# Nanobody mutations against bacterial enamine deaminase RidA

Target, enamine deaminase RidA: MYLAGQTALDAEGRIVPGDVVAQFERALSNLLTALRAAGGEPAQLATLTIYIVDMDDYRAHAREIGAVWRRLAGTRYPATSAVGVARLWDAEALVELQGTAVLPA

Starting nanobody (numbered sequentially along the chain): EVQLVESGGGLVQPGGSLRLSCVGSGRISRSASMGWYRQAPGQEPEFLARISRSGGTRYADSVKGRFTISRDLAKSTVYLQMDYLKPEDTAVYYCNAVVGVLGREAWGQGTQVTVSS

Co-folded model of the target and the binder:
């Protein structure tokens, strides 16, 4: 199962205010909402790619990002890579999460 | 799998010094943000000091000027030098690492520091 890339969009299609941790939390929540709508759960995430506009900013908040992950997704970790990008589709977006999940038949 | 092992705790008189060590598996201290915390019985864990991957340091106000965090990248070891120790510094001291893009945490088992006359 392929999950579309998620940024920190709210219900009105705007990027939520806040720092990279706030945007990571909303983007992860959006990703997990899509996963659950397809009948999955967080532990079934197999891969994750993280697109990051400001890598130094992301790394400075790694502990807080980790706390968000554990609260929303638990302690099972997908095969993960992160890459720096010049910008994302929305200029206000600081991070985007894209992944795959393996669901039961 | 990340493993951290603290050492250097013990009994010391007020005004004394101790140096805590934290040895990480593999290259953890090179690639991670490393920190020290302490917890006294019946209290919440207290942040003490953190050293970033680039070598920048941050300290809690309660230990500024008395505690110094440092690391030896070749030995995968992080140190906490503790000077002018007070009875209120008595606690279990824990090493912490934050590793990877999803902020995975690792904790040591802790080492006891007792400051008593």

All structures and effects on binding described here were computed predictions, and none was measured.

## Step 1: Arg53Tyr + Val101Pro

The binder's Arg53, in CDR2, lay against the like-charged target Arg59. Val101, in CDR3, touched the target's strand residues Ile50, Thr80 and Ala82, and its backbone hydrogen-bonded to target Tyr58. The mutant outperformed the start in silico and became the working design. Tyr53 still rested on Arg59, while Pro101 kept Ile50, Ala82 and the hydrogen bond. Relief of charge repulsion or a stiffer CDR3 may have helped.

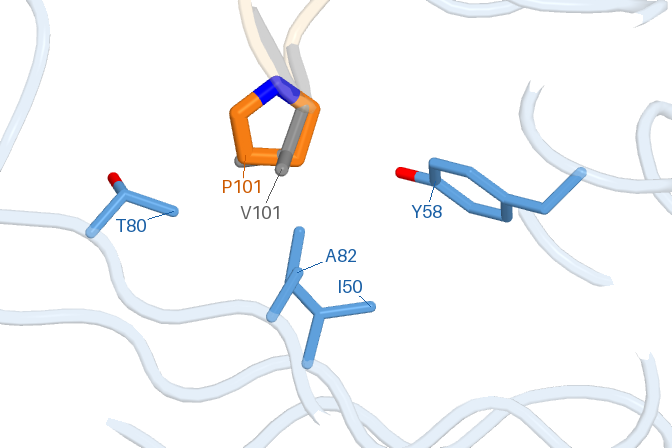
Val101Pro beside target Ile50, Tyr58, Thr80 and Ala82, with the old side chain gray, the new one orange and target residues blue. Here and below, any dashes link polar atoms that lie close in one sampled model; the discussion ignores those that don't recur across predictions.

## Step 2: Ser31Ala + Gly103Asn

Ser31, in the binder's CDR1, only grazed target Arg59, and the backbone of CDR3's Gly103 hydrogen-bonded to target Arg70. This pair ranked far worse and was dropped. No reliable binding mode emerged. Position 103 may have needed glycine's small size or backbone freedom, though neither mutation was tested alone.

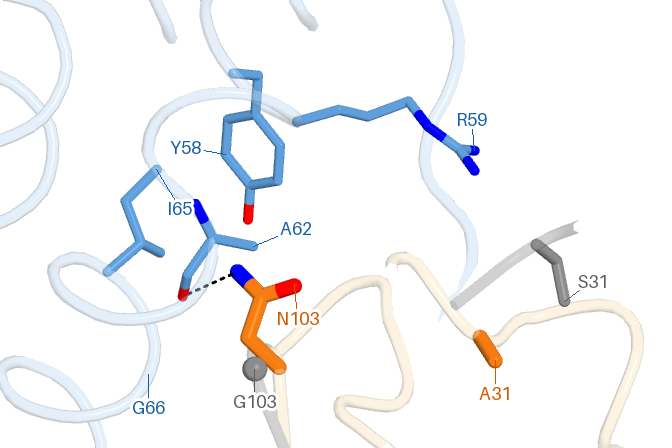
Gly103Asn and Ser31Ala with target Tyr58, Arg59, Ala62, Ile65 and Gly66.

## Step 3: Leu102Ala + Arg104Gln

In the binder's CDR3, Leu102 filled a largely hydrophobic pocket of target Phe24, Leu48, Ile50, Trp69, Tyr77, Pro78 and Thr80, and Arg104 leaned on Tyr77. The result was a poorer predicted binder and was not kept. Gln104 retained Tyr77, but Ala102 reached only Trp69 and Tyr77, and nearby CDR3 packing thinned. An underfilled pocket probably outweighed a new hydrogen bond from binder Ser31 to target Arg59.

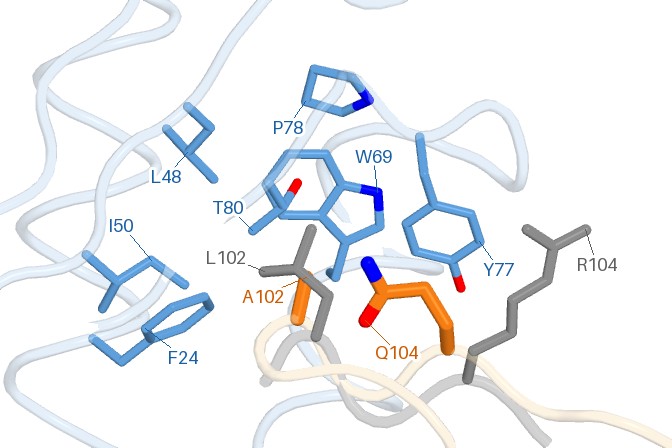
Leu102Ala and Arg104Gln with target Phe24, Leu48, Ile50, Trp69, Tyr77, Pro78 and Thr80.

## Step 4: Tyr53Trp + Pro101Leu

The binder's Tyr53 rested on target Arg59, and Pro101 on target Ile50 and Ala82. The variant underperformed in silico, leaving the working design unchanged. Trp53 kept Arg59. Leu101 kept the backbone bond to target Tyr58 but lay against Thr80, Ser81 and Ala82, and both it and binder Leu102 lost Ile50. The larger side chain may have shifted the loop.

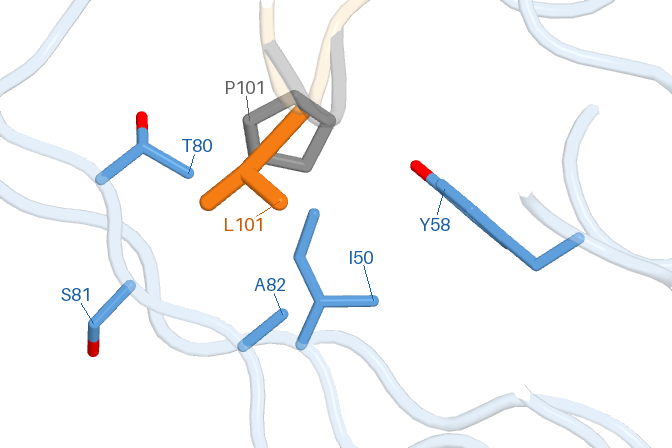
Pro101Leu with target Ile50, Tyr58, Thr80, Ser81 and Ala82.

## Step 5: Leu102Met + Arg104His

The binder's Leu102 occupied the pocket, with Arg104 against target Tyr77. These mutations gave a much poorer predicted binder and were discarded. The complex was too uncertain for contacts to explain why. Methionine is hydrophobic but unbranched, so shape may have mattered, though His104 could also have been responsible.

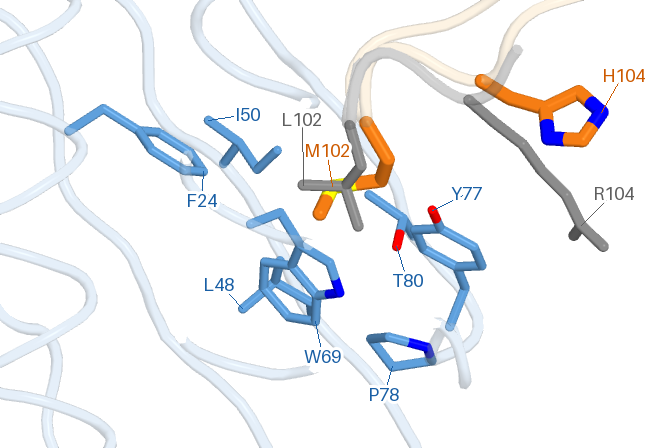
Leu102Met and Arg104His with target Leu48, Ile50, Trp69, Tyr77, Pro78 and Thr80.

## Step 6: Val98Asp + Leu102Tyr

Val98, in the binder's CDR3, sat on the target's helix residues Ala62 and Arg63, while Leu102 held the pocket. The design ranked worse and was set aside. Asp98 formed a salt bridge with Arg63 but left Ala62. Tyr102 hydrogen-bonded to target Thr80 and touched Trp69 and Tyr77, yet missed Phe24, Leu48, Ile50 and Pro78. Binder Gly103 and Glu105 lost their hydrogen bond and salt bridge to target Arg70, suggesting a displaced loop.

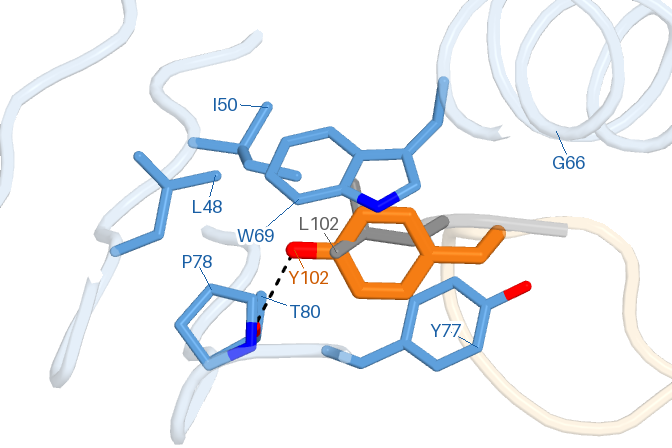
Leu102Tyr with target Leu48, Ile50, Trp69, Tyr77, Pro78 and Thr80.

## Step 7: Arg30Trp + Arg50Phe + Leu102Tyr

The binder's Arg30 (CDR1) brushed target Arg59, Arg50 (CDR2) lay against the like-charged target Arg63, and Leu102 filled the pocket. The combination underperformed by a wide margin in silico and was rejected. Trp30 found no lasting partner, Phe50 touched target Ala60, and Tyr102 made the same contacts as in step 6. Binder Val98 left the helix and Gly103 lost target Arg70, which probably cost more than removing positive charge gained.

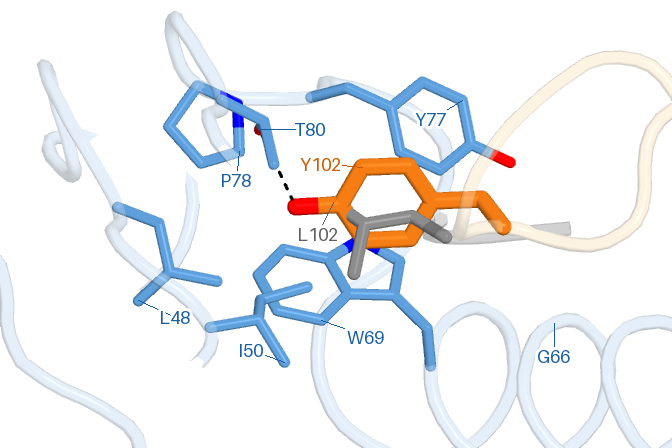
Leu102Tyr with target Gly66, Trp69, Tyr77, Pro78 and Thr80.

## Step 8: Tyr53Glu + Val98Asp + Leu102Tyr

The binder's Tyr53 touched target Arg59, Val98 touched target Ala62 and Arg63, and Leu102 sat in the pocket. This mutant was a poorer predicted binder, so the working design stayed. Glu53 and Asp98 formed salt bridges with Arg59 and Arg63, respectively, and Tyr102 now reached target Ile50. However, both bonds to target Arg70 vanished again, with binder Gly103 bonding to Ala62's backbone instead. Charge pairing apparently could not offset the rearranged CDR3.

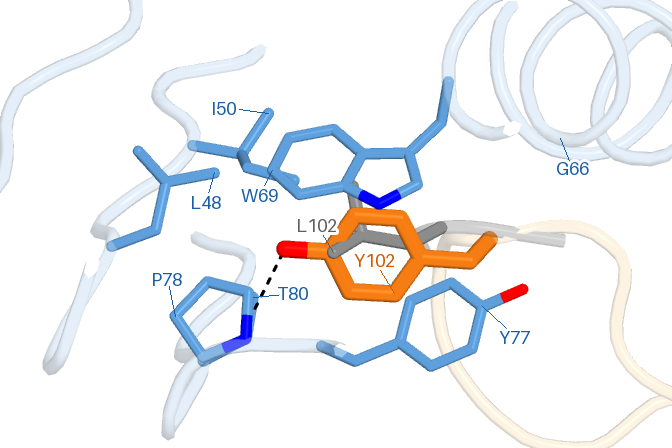
Leu102Tyr with target Ile50, Gly66, Trp69, Tyr77 and Thr80.

## Step 9: Pro101Asn + Leu102Asn

Binder Pro101 and Leu102 together covered the target's strands and pocket. The double asparagine ranked far worse and went no further. Its placement on the target was unreliable. Burying polar amides against a mostly nonpolar surface was likely costly.

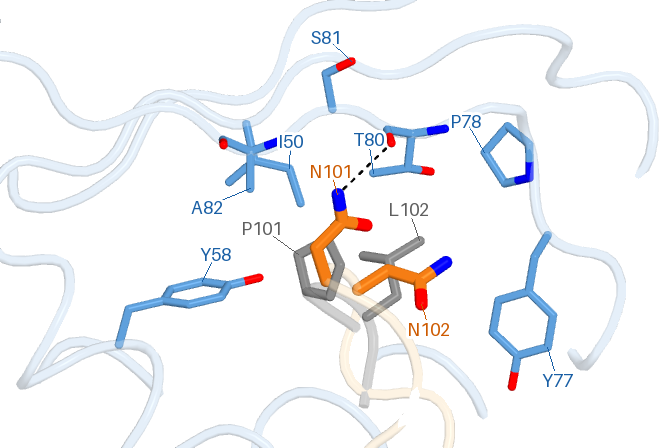
Pro101Asn and Leu102Asn with target Ile50, Tyr58, Tyr77, Pro78, Thr80 and Ala82.

## Step 10: Ser31Asp + Gly56Lys

The binder's Ser31 skimmed target Arg59, and Gly56, in CDR2, had no stable target contact. The mutant ranked about level with the working design and was not adopted. Asp31 formed a salt bridge with Arg59, while Lys56 remained unengaged. Water competes for exposed ion pairs, which may explain the lack of gain.

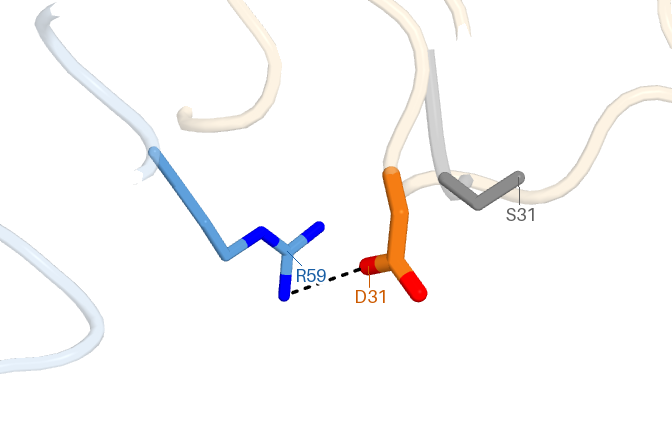
Ser31Asp with target Arg59.

## Step 11: Ser31Ile + Ala32Asn

In the binder's CDR1, Ser31 made only glancing contact with target Arg59, and Ala32 had no steady partner. The pair gave a better predicted binder, which became the working design. Ile31's backbone and Asn32 both hydrogen-bonded to Arg59, and Asn32 also rested on target Ala62. Together they probably anchored a previously little-used loop to the helix.

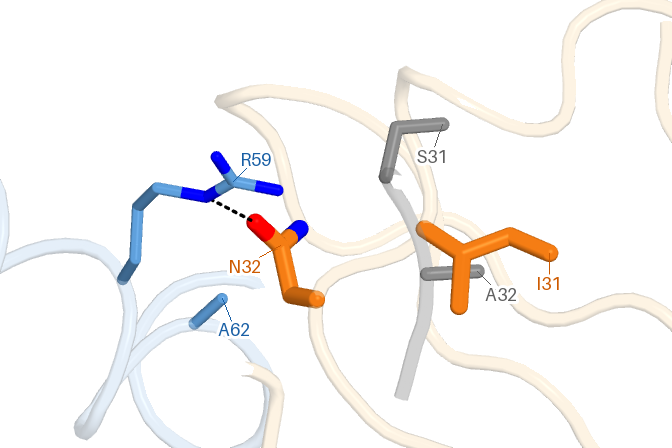
Ser31Ile and Ala32Asn with target Arg59 and Ala62.

## Step 12: Val98Trp + Glu105Trp

The binder's Val98 lay on target Ala62 and Arg63, and CDR3's Glu105 formed a salt bridge with target Arg70. The variant underperformed severely in silico and was abandoned. It had no dependable predicted arrangement. Bulky indole rings may have crowded the helix, and Trp105 could not pair with Arg70's charge.

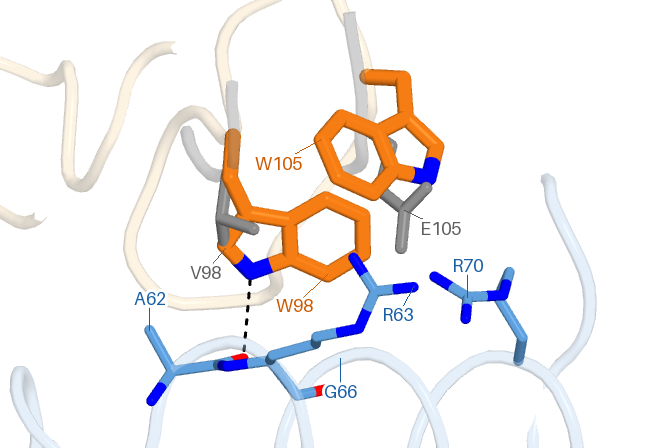
Val98Trp and Glu105Trp with target Ala62, Arg63, Gly66 and Arg70.

## Step 13: Tyr53Arg + Gly103Gln

By now the binder's Tyr53 hydrogen-bonded to target Asp56 as well as touching Arg59, while Gly103's backbone held target Arg70. The mutant ranked far worse and was dropped. Arg53 again put positive charge beside Arg59, and Gln103 pressed on target Ala62 and Gly66 without the Arg70 bond. The CDR1 contacts from step 11 also disappeared. Repulsion and crowding may both have disturbed the fit.

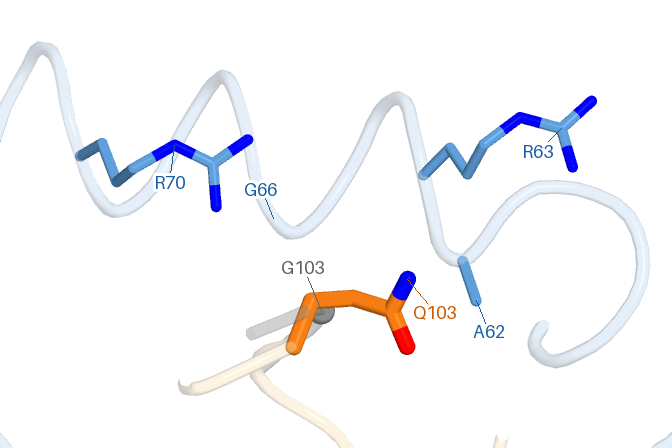
Gly103Gln with target Ala62, Arg63, Gly66 and Arg70.

## Step 14: Pro101Ala + Arg104Phe

Binder Pro101 touched target Ile50, Thr80 and Ala82, and Arg104 touched target Tyr77. The variant performed about equally in silico, and the working design was retained. Ala101 lost the strand packing but kept its backbone bond to target Tyr58, while Phe104 stayed on Tyr77. Neither proline nor arginine seemed essential, although opposing effects could have cancelled.

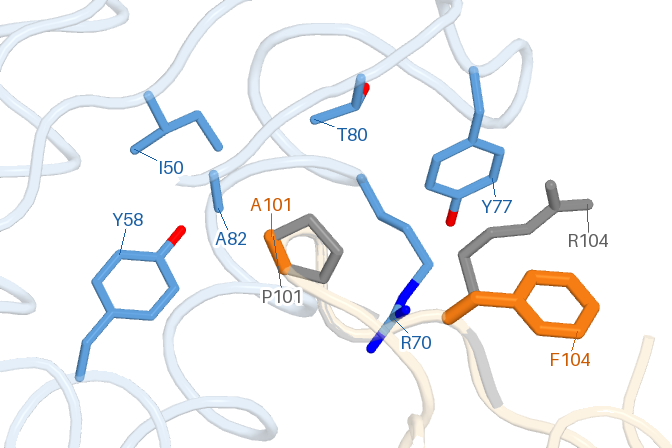
Pro101Ala and Arg104Phe with target Ile50, Tyr58, Tyr77, Thr80 and Ala82.

## Step 15: Met34Val + Val98Ile + Arg104Ile

The binder's Met34, in CDR1, made no persistent target contact, Val98 met target Ala62 and Arg63, and Arg104 met target Tyr77. The triple mutant outperformed the working design in silico and replaced it. Val34 remained uninvolved, and both isoleucines kept their predecessors' partners. Binder Glu105 gained packing on target Arg70, while Leu102 lost target Phe24 and Ile50. These contacts did not clearly explain the gain; snugger nonpolar packing or less positive charge near Arg70 may have contributed.

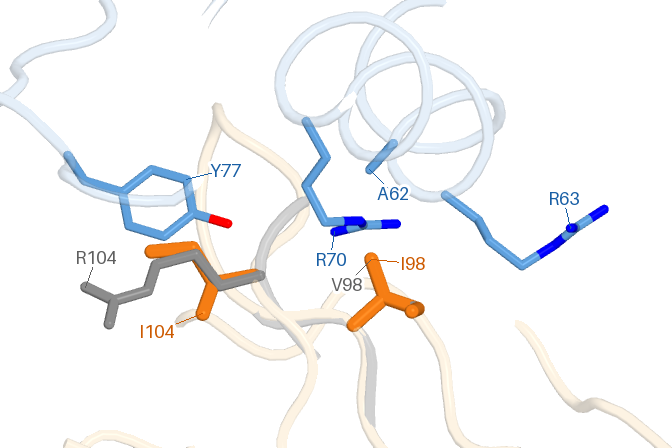
Val98Ile and Arg104Ile with target Ala62, Arg63, Arg70 and Tyr77.

## Step 16: Leu102Tyr + Gly103Tyr + Ile104Met

Binder Leu102 sat among target Leu48, Trp69, Tyr77, Pro78 and Thr80, with Gly103 bonded to Arg70 and Ile104 on Tyr77. The result was a far poorer predicted binder and was not kept. No trustworthy complex was predicted. Adjacent tyrosines may have been too bulky for this stretch of CDR3.

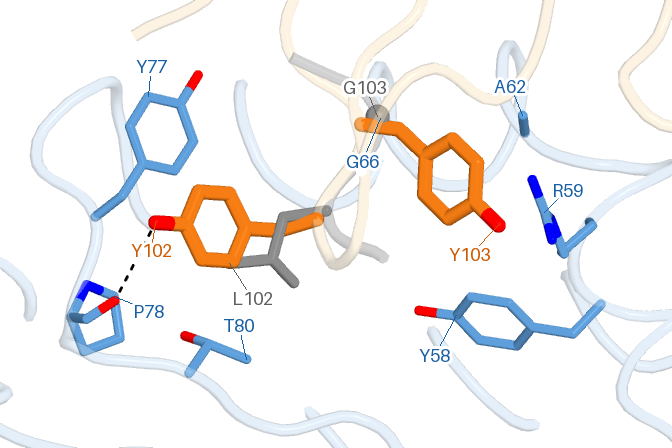
Leu102Tyr and Gly103Tyr with target Ala62, Gly66, Tyr77, Pro78 and Thr80.

## The final design and what the predictions favored

The best design came from step 15 and carried Ser31Ile + Ala32Asn + Met34Val + Arg53Tyr + Val98Ile + Val101Pro + Arg104Ile. It ranked far better than the start, with a confidently predicted interface.

Final nanobody: EVQLVESGGGLVQPGGSLRLSCVGSGRISRINSVGWYRQAPGQEPEFLARISYSGGTRYADSVKGRFTISRDLAKSTVYLQMDYLKPEDTAVYYCNAIVGPLGIEAWGQGTQVTVSS

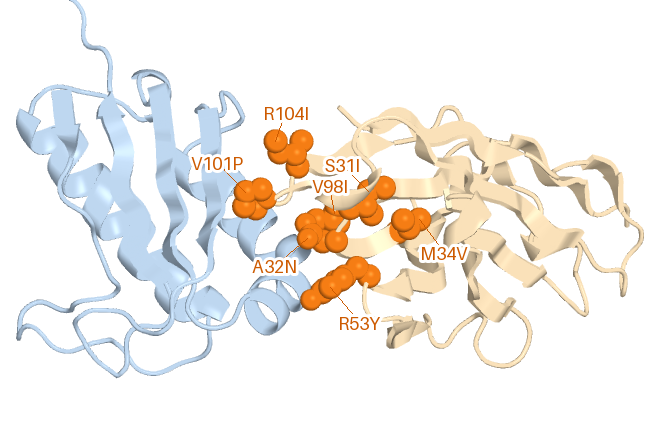
The whole final complex, with the target pale blue, the binder pale orange and side chains that differ from the start as orange spheres.

The predictions favored a CDR3 with leucine at 102, filling the pocket around target Trp69 and Tyr77, and glycine at 103, bonding through its backbone to target Arg70. Every variant replacing either fared worse, though always alongside other mutations. Binder position 101 suited a compact residue, proline or perhaps alanine, with its backbone bonded to target Tyr58. Isoleucine suited 98, against target Ala62 and Arg63, and 104, against target Tyr77, while Glu105 stayed beside target Arg70.

Around target Arg59, the predictions favored neutral partners: Ile31's backbone, Asn32 and Tyr53, the last also bonding to target Asp56. Designs adding salt bridges to Arg59 or Arg63 brought no net predicted gain. The combinations to avoid were those with arginine at binder position 53, polar side chains at 101 and 102, or aromatic bulk at 98, 102, 103 or 105.